An arginine near the C-terminus stands out in this site on a zinc finger protein from Bacillota: it is the one charged side chain among mostly hydrophobic residues and threonines. The binder was a 118-residue nanobody, numbered here sequentially along the chain.

Target: MESKKFICIGCPKGCSLEVQHHEKKIHEISGYNCKIGLKYAETEFTEPKRTITTTVKLKSGLLPFVPVKTRDPVNKEKMFEVMNVIRKLEIESPVKVGDIVVSNIAGTGVDLVCTRNIKRVS

Starting nanobody: QVKLEESGGGLVQAGGSLRLSCAASGRTDSIAAMGWFRQTPGKERELVAAIAWIGGRTHYADSVKGRFTISRDNAKSTVYLQMNSLKPEDTAVYYCAAELYDDYGDYWGPGTQVTVSS

A model of the two together, with the target as the first chain:
Amino acid sequence: MESKKFICIGCPKGCSLEVQHHEKKIHEISGYNCKIGLKYAETEFTEPKRTITTTVKLKSGLLPFVPVKTRDPVNKEKMFEVMNVIRKLEIESPVKVGDIVVSNIAGTGVDLVCTRNIKRVS
Amino acid sequence: QVKLEESGGGLVQAGGSLRLSCAASGRTDSIAAMGWFRQTPGKERELVAAIAWIGGRTHYADSVKGRFTISRDNAKSTVYLQMNSLKPEDTAVYYCAAELYDDYGDYWGPGTQVTVSS
């Protein structure tokens, strides 16, 4: 029986979580105070995922950056590859919330989308 | 909502330096990028410099590259513009602007005057 420890980042309490496991099966999760903490421990142990929020270069917007996010969480192991794709992107205004900047970014099956409307300024 | 307030403007001789600050308050945890614009009478506002809040990627107008540096202090929700080697053509009202991830419209400060005498 092995134990793995995490600090929950799902809420402000920052609970210390402990996952008791054997042969990749979760036996017990302890230290959580809510369903958010329980779910965080399960996900972090089996397949850690993160939503990426950042910016992409933007032509002809007020500021030269557009806020974007991954539509869904992506595998933590893919974050470097995703950020490398994002770093090379440049798109043009106007854009609207939900516009797909890149579909299936870095082969994750997840789209990168705009998070706000930006009008064209010339 | 975000409120922006600039400071650090003033009168300076050519070749001198000034450091502008822009403090943000309110929903500062949602800031995606901030930047500095300037405007002279009879002209449209022009982008001077901008910085992405995450990752710190910067952008500069060609006219200020090598002379101006934008930076940020995320803990203070403040962006700075270090202006070195100032020229009379840098004379303008400087405005701070902010872009949020999930908000409506753009946020502006009231502006601060920078005057560079020859």

All structures and binding changes came from a computational model, and none was measured. Initially, the nanobody's framework and CDR2 covered the target's L62 to F65, CDR1 touched its F65 and P67, and CDR3 reached its T53, T54, T115 and R116. Each variant was built on and compared with the best design so far, the incumbent. Mutations always refer to the nanobody.

D103->L, in CDR3, was predicted to be tolerated, with no real change. The aspartate had only grazed target R116, whereas leucine packed against it and target V97. The extra contact brought no benefit, so the starting design stayed.

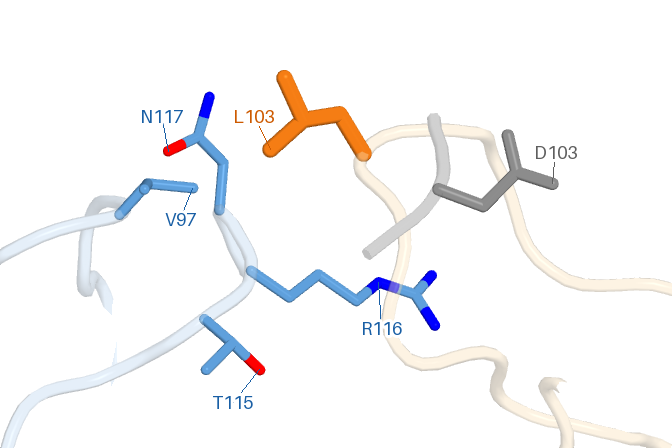
D103->L near target V97 and R116, with the old side chain gray, the new one orange and target residues blue. These views use one predicted model apiece and draw its polar contacts as dashes; the text counts only contacts that most of the models share.

H59->Y + E99->D was predicted to be damaging. In CDR2, tyrosine lay on target P64 as histidine had. In CDR3, the shorter acid formed a salt bridge with target R116 but no longer reached target P67. Lost reach may have mattered, though the two mutations could not be separated.

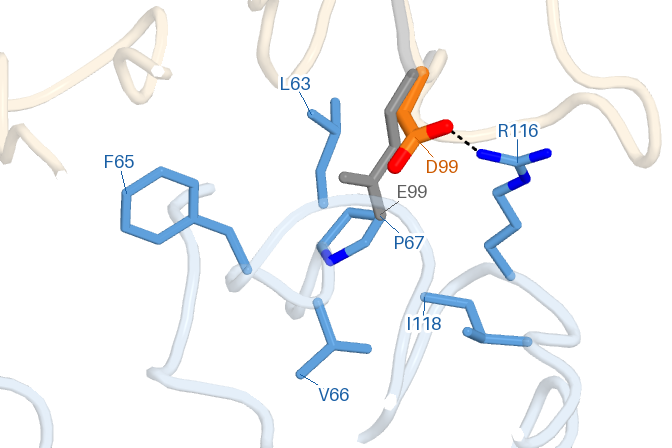
E99->D among target L63, P67 and R116.

T58->E + E99->D also came out as damaging in the prediction. CDR2 position 58 only brushed target F65 with either residue, and D99 again traded target P67 for the salt bridge. Nanobody A52 gained target T55, but A32 lost target P67, and A33 and A50 lost target F65. Suspicion fell on the shared E99->D, although it was never tested alone.

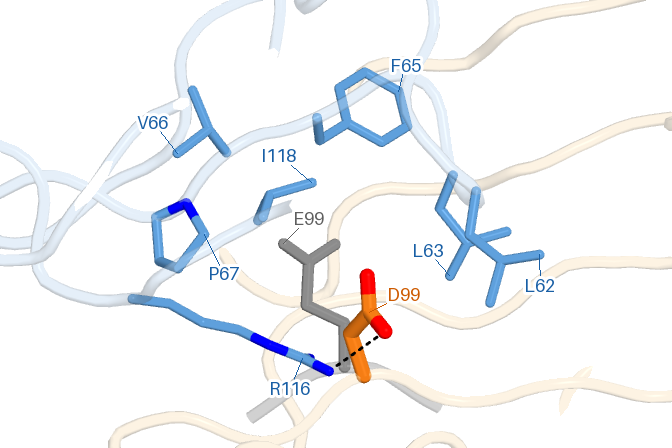
E99->D with target L63, F65, P67 and R116.

A52->S + R57->S, both in CDR2, was predicted to be advantageous and became the incumbent. Both positions kept their packing on target F65, while S52 also packed against and hydrogen-bonded to target T55. A small hydroxyl suits a neighbouring threonine, but removing the long, charged arginine could have helped too.

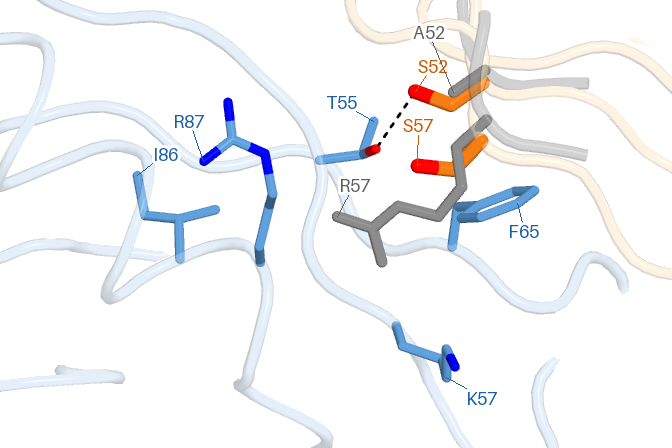
A52->S + R57->S near target T55, K57 and F65.

For D103->Y, the prediction was damaging. Like the aspartate, tyrosine made only glancing contact with target R116. The contacts did not explain the drop, and loss of charge alone seemed insufficient, since leucine had been tolerated.

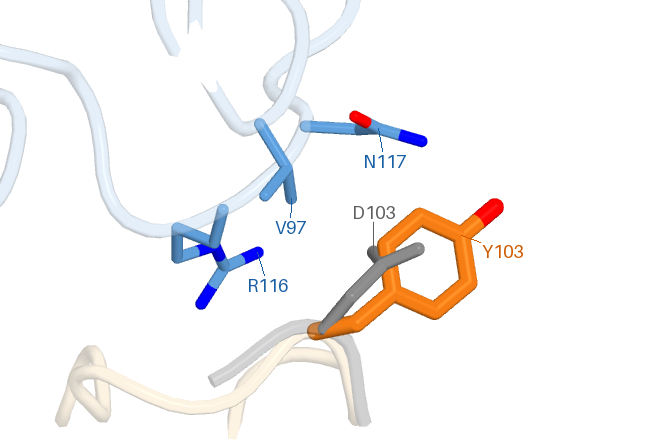
D103->Y beside target V97, R116 and N117.

A32->G, in CDR1, was predicted to be severely damaging. Alanine had rested its methyl group on target P67. The variant yielded no reliable pose, so any explanation, whether lost packing or a floppier loop, remained tentative.

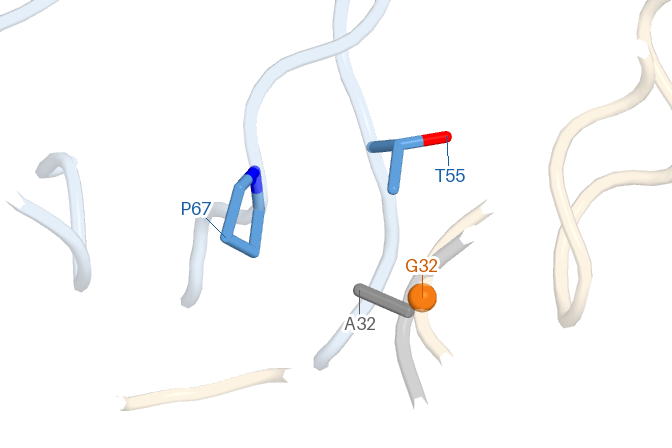
A32->G with target T55 and P67.

A32->R was likewise predicted to be severely damaging. Arginine kept the contact with target P67 and hydrogen-bonded to the backbone of target F65, but brought its positive charge close to target R116. Despite new packing elsewhere, three polar links vanished: nanobody S52 to target T55, Y101 to target T115, and D106 to target R116. Bulk and repulsion probably shifted the fit.

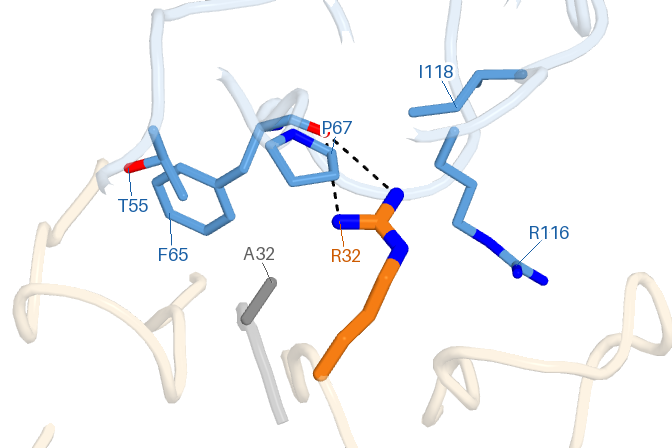
A32->R among target F65, P67 and R116.

Y104->D, in CDR3, was predicted to be advantageous. The tyrosine had made no stable target contact. Aspartate packed on target N117 and hydrogen-bonded to both its side chain and backbone, while its own backbone bonded to target R116. This network apparently outweighed the loss of nanobody L100's backbone bond to that arginine. The new incumbent carried D104 along with S52 and S57.

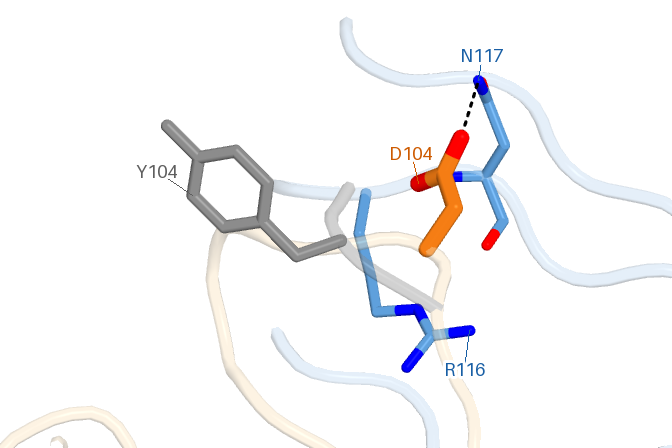
Y104->D beside target R116 and N117.

G35->M + Y101->Q proved severely damaging in the model. Methionine in CDR1 packed on target L63, which glycine had scarcely touched, but framework F37 lost target L62 and L63, perhaps through crowding. In CDR3, glutamine kept tyrosine's contact with target T53 and backbone bond to target T115, and bonded to the backbone of target T54, but gave up target P67. Either mutation could have been responsible.

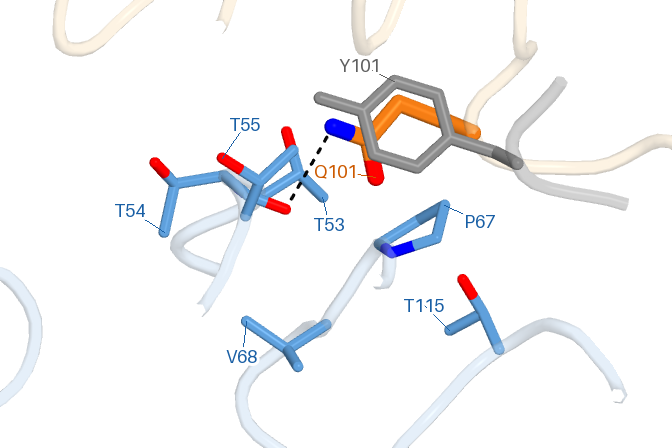
Y101->Q with target T53, T54, P67 and T115.

H59->D was predicted to be tolerated and left the incumbent in place. Aspartate packed on target P64 just as histidine had, suggesting that this contact did not require a ring.

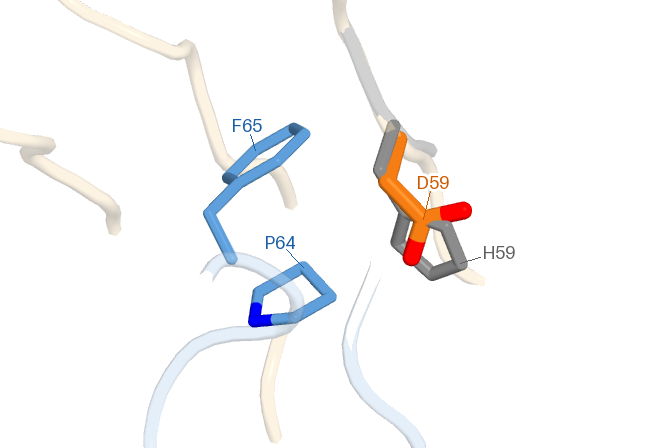
H59->D next to target P64 and F65.

The model rated Y101->S + D106->P, both in CDR3, as severely damaging. Serine retained the backbone bond to target T115 but lost the ring's packing on target T53 and P67. Proline still touched target L62 but could not replace the salt bridge to target R116, and nanobody D104 let go of target N117. Both ends of that stretch of CDR3 had lost contacts.

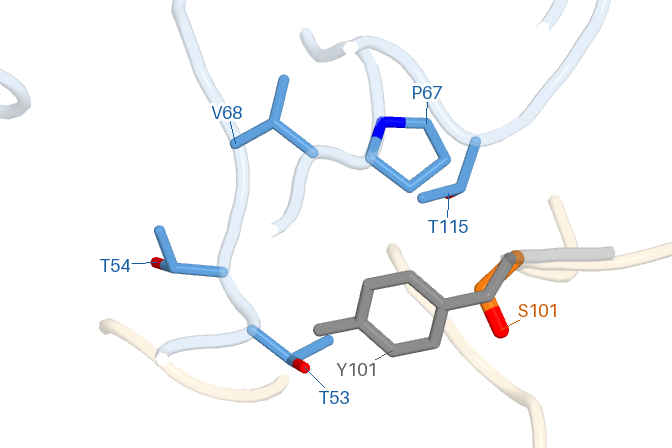
Y101->S among target T53, P67 and T115.

With A32->G + Y101->Q, severe damage was predicted. Glycine left target P67 and only skimmed target T55. Glutamine kept target P67 and the backbone bond to target T115 but lost target T53. Since A32->G had already fared very poorly alone, this said little about glutamine.

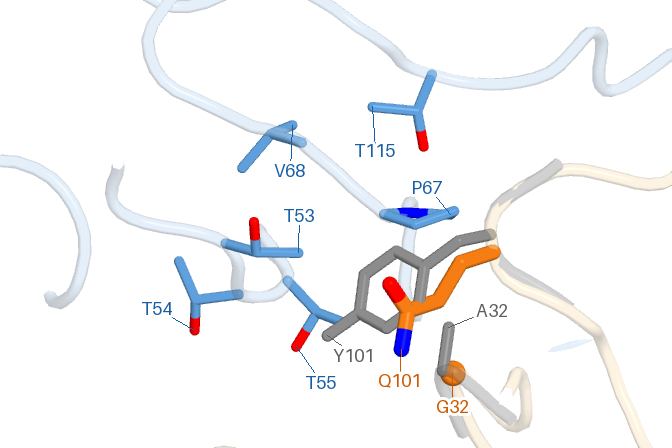
A32->G + Y101->Q near target T53, T55 and P67.

A33->G, in CDR1, was predicted to be damaging. Alanine had packed on target F65, whereas glycine hardly reached it or target L63, and nanobody S57 lost that ring as well. One methyl group apparently helped seat both loops around the phenylalanine.

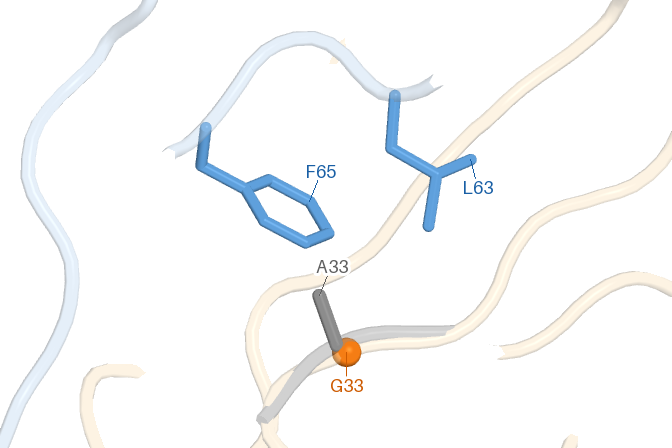
A33->G beside target L63 and F65.

D106->P on its own was predicted to be severely damaging. Packing on target L62 survived, but the salt bridge to target R116 went, as did nanobody D104's contacts with target N117. A new salt bridge from nanobody E99 to the arginine did not compensate. Proline probably both removed a well-placed charge and distorted CDR3, and it could account for the earlier pairing with Y101->S.

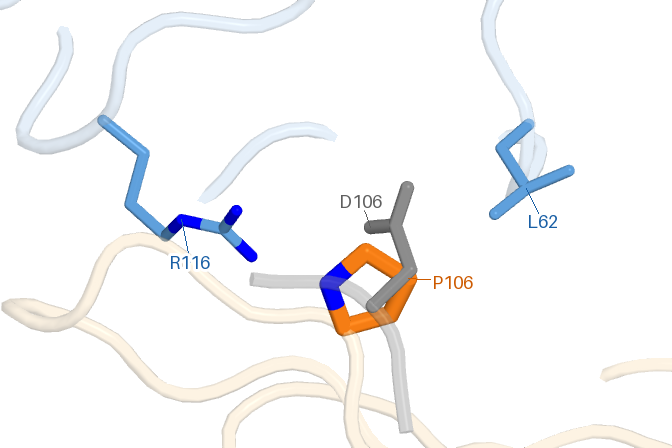
D106->P with target L62 and R116.

Severe damage was the prediction for E99->D + D104->G. D99 kept target L63 and formed a salt bridge with target R116, while nanobody A50 lost target F65. Glycine preserved the backbone bond to the arginine but had no side chain to hold target N117. That loss fitted the earlier gain from D104, although E99->D may have contributed.

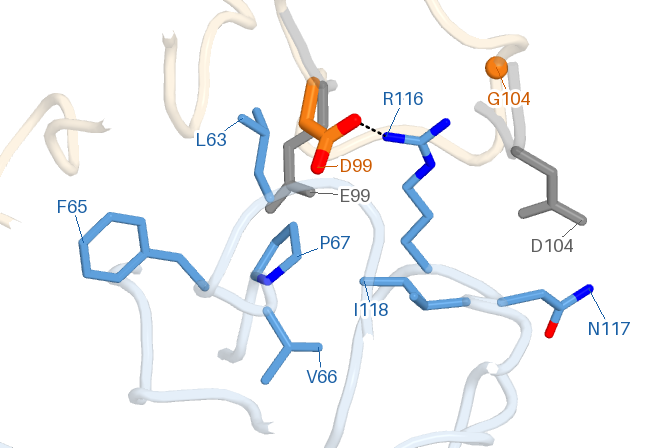
E99->D + D104->G around target L63, R116 and N117.

A50->S + Y101->W was predicted to be damaging. In CDR2, serine kept target P64 but lost alanine's contact with target F65. Tryptophan retained tyrosine's contacts and added target T54, while nanobody E99 moved from target L63 to R116. A hydroxyl may have suited the hydrophobic patch poorly, or the larger ring may have displaced its neighbours.

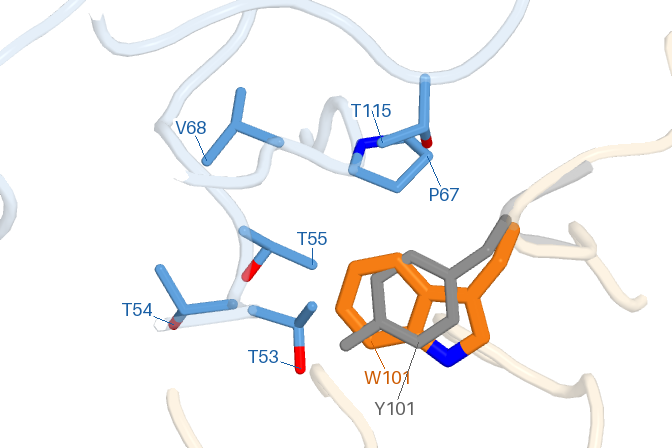
Y101->W among target T53, T54, P67 and T115.

G105->S, in CDR3, was predicted to be tolerated, without displacing the incumbent. Glycine's backbone bond to target R116 gave way to a marginal contact, while nanobody E99 gained packing on the arginine. That particular bond appeared dispensable.

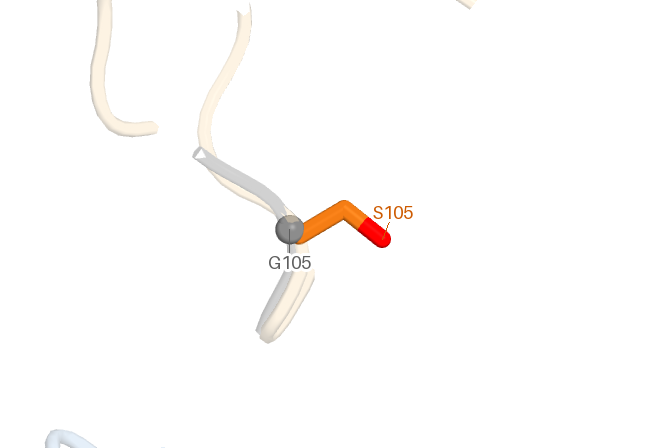
G105->S, with no target residue close enough to be drawn.

I51->D, in CDR2, was also predicted to be tolerated and essentially neutral. Neither residue did more than graze target F65. Nanobody I54 gained packing on target T53, T54 and T55 without improving the result, so the mutation was not kept.

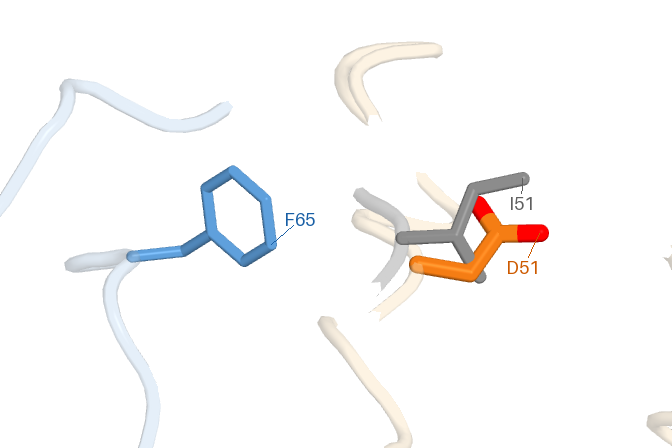
I51->D near target F65.

The best design overall was therefore A52->S + R57->S + Y104->D. It was predicted to bind far better than the start, and its interface was modelled with confidence.

Final nanobody: QVKLEESGGGLVQAGGSLRLSCAASGRTDSIAAMGWFRQTPGKERELVAAISWIGGSTHYADSVKGRFTISRDNAKSTVYLQMNSLKPEDTAVYYCAAELYDDDGDYWGPGTQVTVSS

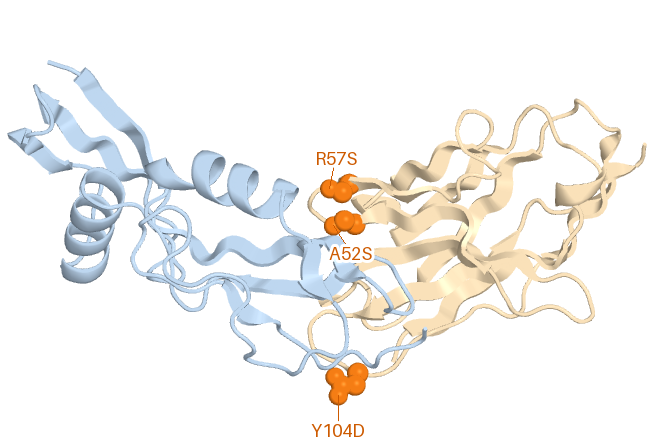
The final complex, with the target pale blue, the nanobody pale orange and the side chains that differ from the start as orange spheres.

Against the target's hydrophobic stretch from L62 to P67, the predictions favored close packing. Nanobody A32 on target P67 and A33 on target F65 both did better than glycine, and arginine at 32, near target R116, was very costly. Nanobody F37, L47 and W108 covered target L62 to P64 but were never varied. The small, polar pair S52 and S57 suited target T55 and F65.

At target R116 and N117, the predictions favored precisely placed acids: nanobody D106 for the salt bridge and D104 for hydrogen bonds to the asparagine, with proline at 106 best avoided. They also supported keeping nanobody A50, E99 and Y101, less firmly because those were changed only in pairs. Positions 51, 59 and 105 each accepted a substitution, and 103 accepted leucine but not tyrosine. Extra contacts alone were a poor guide, since the favored designs added hydrogen bonds while keeping the hydrophobic patch covered.